# Fitting a nanobody to a helical patch on TcrX

How does a binder cover exposed hydrocarbon without stranding the polar groups beside it? This site on TcrX, a putative transcriptional regulatory protein from Calidithermus, poses that problem. Its helices mix leucines and alanine with polar and charged residues, which pay a price when they lose water and gain no partner.

The target sequence is: MARVLIIEDGLMIQGYLRRVLRVAGFQVESVLSGEEGLKAVREYRPEVVILDYWLPGANGLTVLSQLKLERPGLPVILLTANDDPEVRREALALGADRFEVKPIDPQRLLDVVQGVLGTASG

The starting nanobody (VHH) is: QVQLVESGGGLVQAGDSLTLSCAASGRTSSIVIMGWFRQHPGKEREFVASIILIVGLTYYADSVKGRFTISRDDVKNMVYLQMNSLKPEDTAVYYCAAMRRVSPPGNPELYDYWGQGTQVTVSS

In silico complex, binder last:
């Protein structure tokens, strides 16, 4: 089952995401910051990243940009409470594969993750 | 369609400063990276600097690090290259370039749009 990296500093939402994905059979690693996330991408080589917009020290668009520079083919799902249409446009322009708004129910989360993995494997 | 127009080139002396400008027009909302390349006589274009417009993240060639600064004005769709402590080896035609996706900034083949170039000449 695919490896998922979660970059999210909110412990409640992080725990929720891990639980839903692990029950579905995914391998899941999680980190609390963009800097840790970039390191984890290099070390663990996830097949999909779930990335929060609000992170300590940098916003998620900066992290997204860095991930896509290093791994253009790595699917990145931006998951955020920030439902600003401009942020959505910017995230997609920077290469986000999906833009999703919190809260996200388990069925939607699994559909989105499976969807980007199917597209990336094609 | 995106059009890029450079300006600000000229003849200066070693140690001087110069600012290049690049104006983008047309469907500029599709541009995610703008950058500068330069071409010395008889040589291939080489990377100078780039900026990811949305997030302001910048990259520089080692040869210009600490002397050159790239910046942007999103309202005017302008990108600038501030060149300080200029040396004779900085003499080149400087090109503005842009690409529609986040990709490694140093590879000229990945850039979708190019300006016509502006000459910078640094005399000793």

Positions are numbered sequentially along each chain, without an antibody scheme. All structures and outcomes here are model predictions, so experiments might show different effects on binding. Each trial makes substitutions in the reference, the best design so far, and is compared with it.

## Trial 1: V to D at position 55

Changing V to D at position 55, in the binder's CDR2 loop, is predicted to be severely damaging. V55 rests against target L61 and T62, whereas the variant has no reliable placement on the target. A likely reason is that aspartate would have to shed water beside a leucine that cannot compensate its charge. The starting design remains the reference.

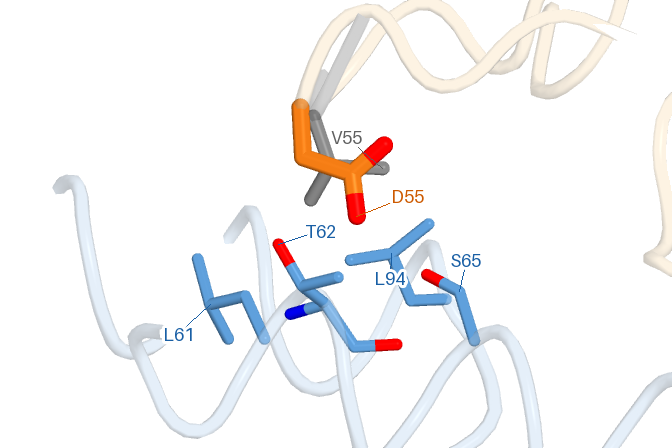
V to D at position 55 is overlaid on the earlier pose, with the old side chain gray, the new one orange, and target L61, T62, S65 and L94 blue. Only one of the repeated predictions is pictured each time, with dashes for its possible hydrogen bonds; the text follows the consensus of the predictions, so the two can differ.

## Trial 2: I to V at position 52, Y to E at 59, V to A at 102

Together, these substitutions are predicted to be strongly damaging, and they are dropped. All three original residues touch target L69, and V102 in CDR3 also reaches target K68 and L94. No convincing complex emerges afterward. Shortening two side chains and charging the third probably strips away the nonpolar cover around L69, though the blame cannot be divided.

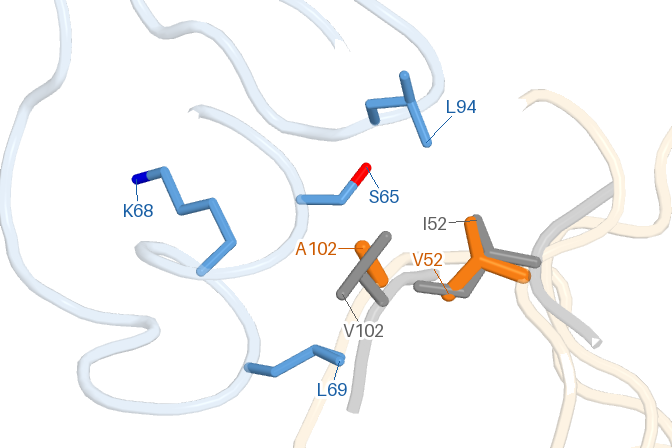
V to A at position 102 and I to V at 52 appear with target S65, K68, L69 and L94.

## Trial 3: S to T at position 103

S to T at position 103 is predicted to be tolerated, with essentially no change. This CDR3 residue only grazes target L69 in either form, so threonine's extra methyl group seems to find little to do. The reference keeps serine.

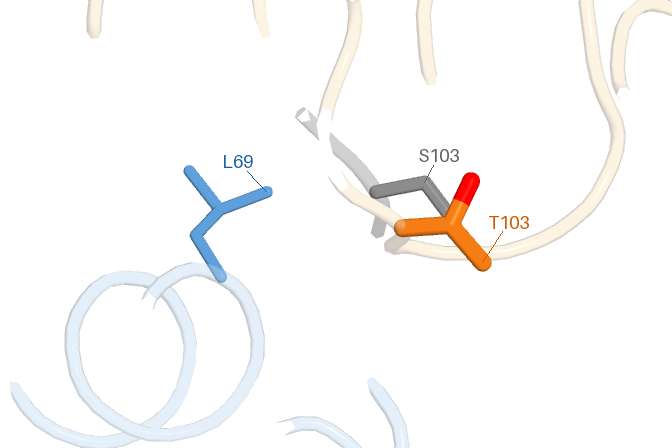
S to T at position 103 is shown beside target L69.

## Trial 4: P to I at position 105

Replacing P with I at position 105 in CDR3 is predicted to be advantageous, and the variant becomes the reference. Both residues merely brush target L69, so the local contact does not explain the gain. Elsewhere, binder I52 picks up contact with target S65. Removing proline's backbone constraint may let the loops settle differently.

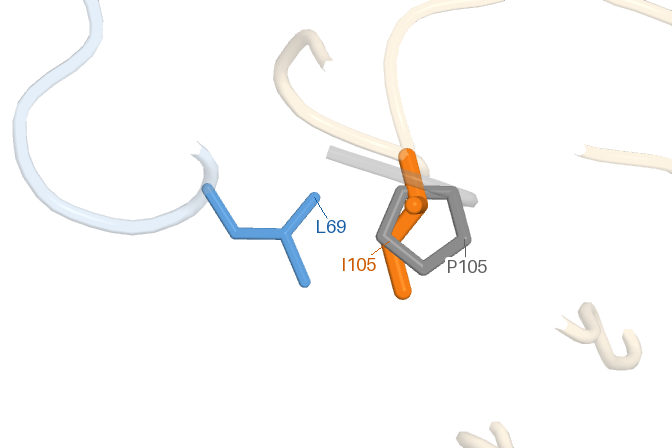
P to I at position 105 is shown beside target L69.

## Trial 5: Y to V at position 59

Y to V at position 59 is predicted to be highly damaging. The CDR2 tyrosine lies against target L69, and with valine the binder can no longer be placed with confidence. In this setting, the smaller side chain may cover the leucine less well than an aromatic ring does. The reference is unchanged.

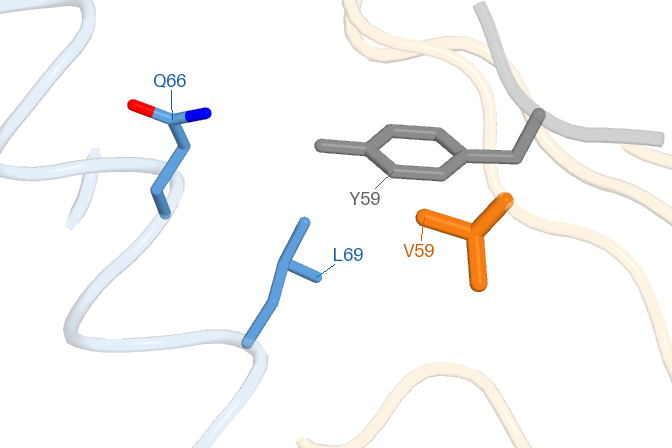
Y to V at position 59 appears with target Q66 and L69.

## Trial 6: Y to V at position 59, R to K at 101, V to Q at 102

This combination is predicted to be severely damaging and is set aside. In the reference, Y59 meets target L69, V102 meets target K68, L69 and L94, and R101 has no consistent partner. The variant yields no dependable bound structure. Since V59 alone is enough to cause such a loss, the trial says little about K101 or Q102.

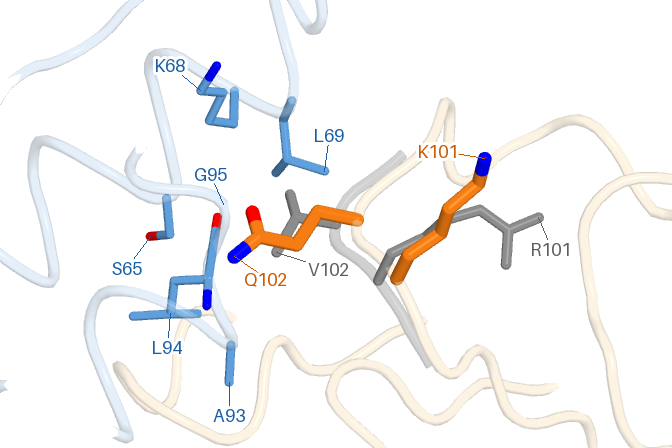
V to Q at position 102 and R to K at 101 are overlaid on the earlier pose, near target S65, K68, L69, A93 and L94.

## Trial 7: V to N at position 102

V to N at position 102 is predicted to be strongly damaging, so the reference stands. Valine's contacts with target K68, L69 and L94 give way to an uncertain placement. Asparagine plausibly sacrifices nonpolar packing without putting its short amide side chain where it can form compensating hydrogen bonds.

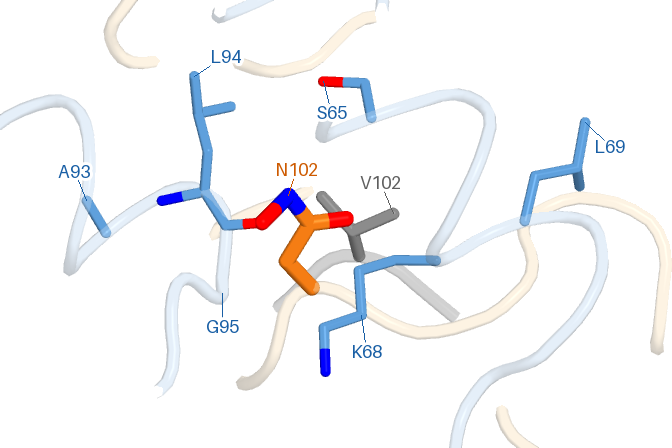
V to N at position 102 is shown among target S65, K68, L69, A93, L94 and G95.

## Trial 8: Y to G at position 59, S to G at 103, P to D at 104

These substitutions are predicted to be highly damaging, and none is kept. Beforehand, binder Y59 covers target L69, S103 skims it, and P104 sits against P72 in a target loop. Afterward, the model settles on no clear complex. Loss of the aromatic ring, a floppier CDR3 and a new negative charge could each contribute.

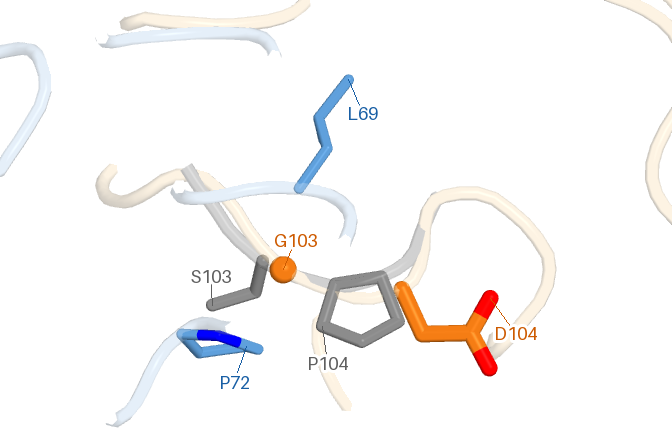
P to D at position 104 and S to G at 103 are overlaid on the earlier pose, near target L69 and P72.

## Trial 9: I to Y at position 33

In CDR1, I to Y at position 33 is predicted to be severely damaging. I33 makes only glancing contact with target L69, which hardly explains why the variant lacks a reliable placement. The bulkier ring might crowd neighboring binder loops. Isoleucine stays.

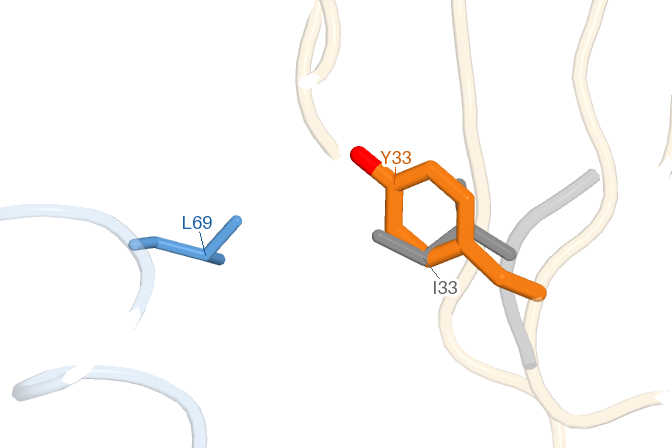
I to Y at position 33 is shown with target L69.

## Trial 10: Y to V at position 59, V to Q at 102, P to R at 104

This set is predicted to be advantageous and becomes the reference. Binder V59 retains tyrosine's contact with target L69, and R104 retains proline's contact with target P72.

At position 102, the chemistry changes. Valine lies against target K68, L69 and L94, while glutamine lies against S65 and L94 and hydrogen-bonds to the side chain and backbone of S65. Its own backbone also hydrogen-bonds to that of target A93. Being one carbon longer than asparagine may give glutamine the necessary reach. Binder L57 takes over from I52 in touching target S65, while R101 gains contact with target A93 and I105 with target L69.

Context matters here, because V59 and Q102 also occur in the damaging combination of trial 6. That variant has K101 and P104, and this one has R101 and R104. Replacing the proline may free CDR3 to position the glutamine, but no substitution can be credited alone.

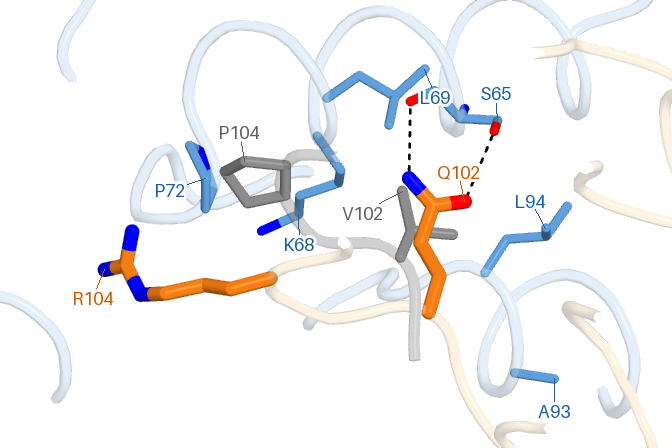
V to Q at position 102 and P to R at 104 appear with target S65, K68, L69, P72, A93 and L94.

## Trial 11: S to N at position 29, R to F at 101

The pair is predicted to be damaging and is not carried forward. In CDR1, N29 loses serine's faint contact with target R89, while F101 touches target A93 just as arginine does. These contacts leave the decline largely unexplained, although position 101 may suit a flexible, charged side chain better than a rigid ring.

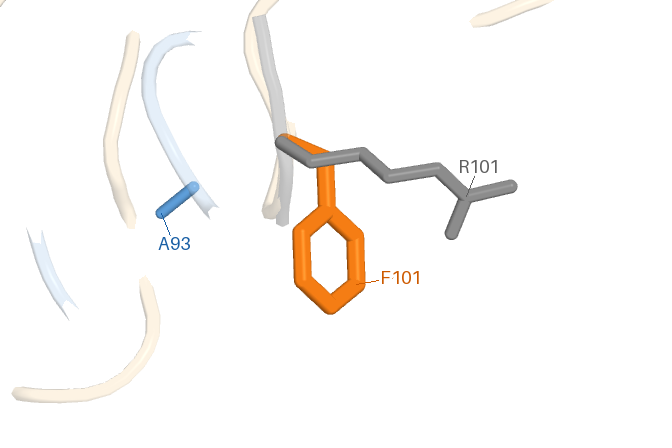
R to F at position 101 is shown beside target A93.

## Trial 12: R to K at position 101, S to T at 103

These CDR3 substitutions are predicted to be advantageous, and both enter the reference. K101 keeps arginine's positive charge and its contact with target A93, and neither serine nor threonine at 103 has a lasting target partner. The contacts offer no clear cause. T103 is neutral in trial 3, but that is a different background, so the gain belongs to the pair.

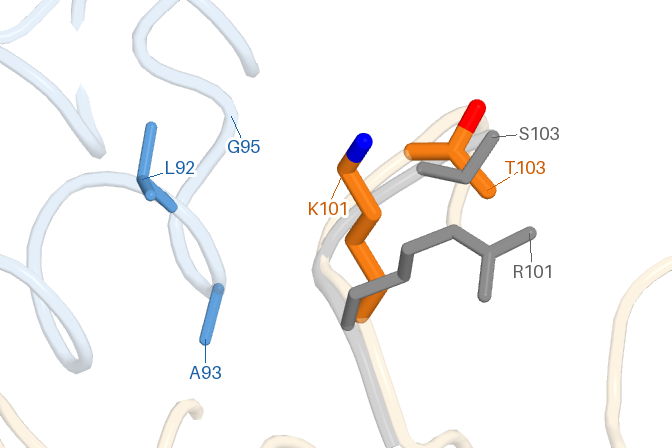
R to K at position 101 and S to T at 103 appear with target L92, A93 and G95.

## Trial 13: P to A at position 108

P to A at position 108 is predicted to be tolerated, leaving the design about level with the reference. Neither residue engages the target steadily, which may be why this part of CDR3 accepts the change. Proline is retained.

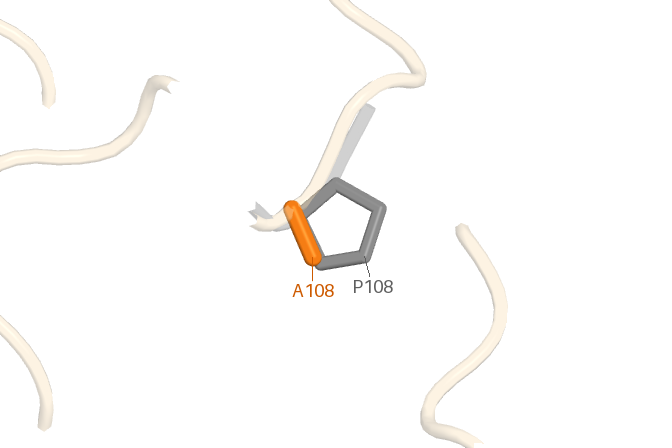
P to A at position 108 is shown with no target residue close enough to draw.

## Trial 14: V to Y at position 59, Q to V at 102, N to R at 107

Restoring Y59 and V102 while adding R107 is predicted to be strongly damaging, and the reference holds. Y59 still meets target L69, and V102 touches target S65, K68, L69 and L94, but glutamine's hydrogen bonds disappear. Binder L57, K101 and I105 also lose their respective contacts with target S65, A93 and L69, although T103 gains one with target P72.

Losing the network around Q102 is a plausible cause. Position 107 has no steady target contact in either form, but an effect of its new charge cannot be excluded.

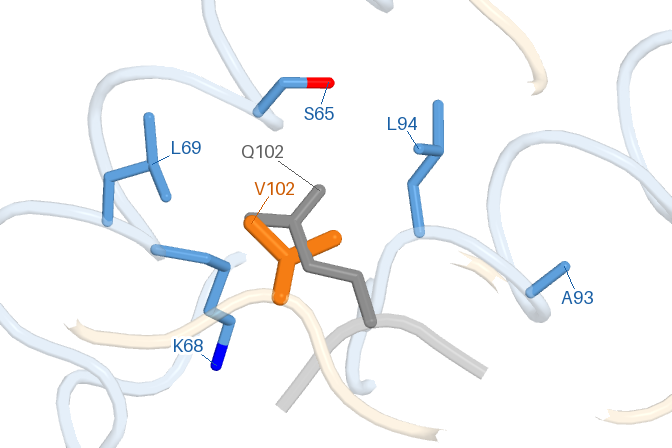
Q to V at position 102 is shown among target S65, K68, L69, A93 and L94.

## Trial 15: I to V at position 52, I to E at 105

Made together, these substitutions are predicted to be severely damaging, and both are discarded. The two isoleucines lean on target L69, and without them no trustworthy complex is found. As in trial 2, trimming position 52 while bringing a carboxylate toward this leucine probably spoils its nonpolar surroundings. Neither substitution is tested alone.

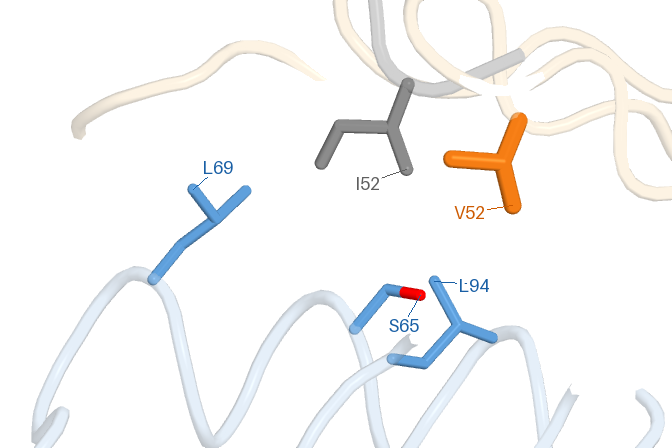
I to V at position 52 appears with target S65, L69 and L94.

## Trial 16: V to I at position 32, R to M at 104

This pair is predicted to be damaging and is not adopted. In CDR1, V32 lightly touches target A93 and L94, whereas I32 sits more firmly against A93. M104 preserves arginine's contact with target P72. Added bulk at 32 or lost charge at 104 could be responsible, but the contacts do not settle it.

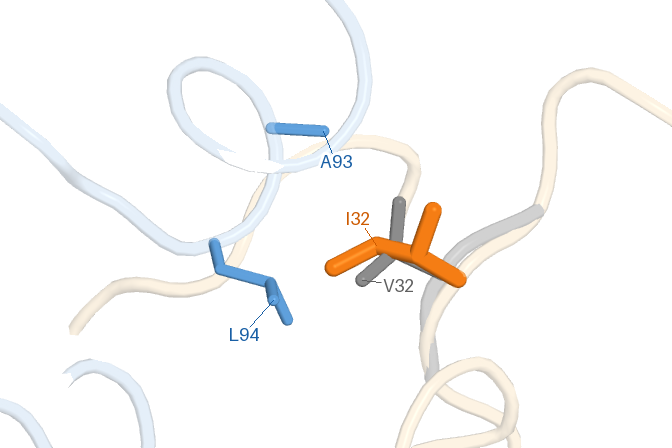
V to I at position 32 is shown beside target A93 and L94.

## The resulting design

The best design overall comes from trial 12: QVQLVESGGGLVQAGDSLTLSCAASGRTSSIVIMGWFRQHPGKEREFVASIILIVGLTVYADSVKGRFTISRDDVKNMVYLQMNSLKPEDTAVYYCAAMRKQTRIGNPELYDYWGQGTQVTVSS

It carries Y to V at position 59, R to K at 101, V to Q at 102, S to T at 103, P to R at 104 and P to I at 105. It is predicted to be far better than the starting nanobody, with moderate confidence in the modelled interface.

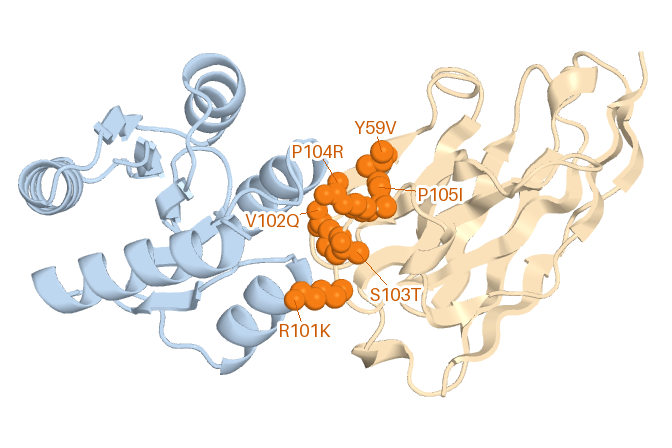
The whole final complex shows the target in pale blue and the binder in pale orange, with side chains that differ from the start as orange spheres.

## What this target wants from a binder

The predictions favor nonpolar cover for the target's leucines. Binder I52, V59 and I105 gather around target L69. In CDR2, I54 meets target E90 and L94, V55 meets target L61 and T62, and L57 spans target T62, S65 and Q66.

Within that cover, they favor glutamine at binder position 102, hydrogen-bonded to target S65 and, through its backbone, to target A93. Long, positively charged side chains flank it, with K101 on target A93 and R104 on target P72. V59, Q102 and R104 are best treated as a package, since V59 is predicted to be strongly damaging without the other two.

The predictions argue against aspartate at 55, asparagine at 102 and tyrosine at 33, and against combinations that shrink side chains and add acidic ones around target L69. The favored binder keeps hydrocarbon against that leucine and places a polar group where the target's S65 can answer it.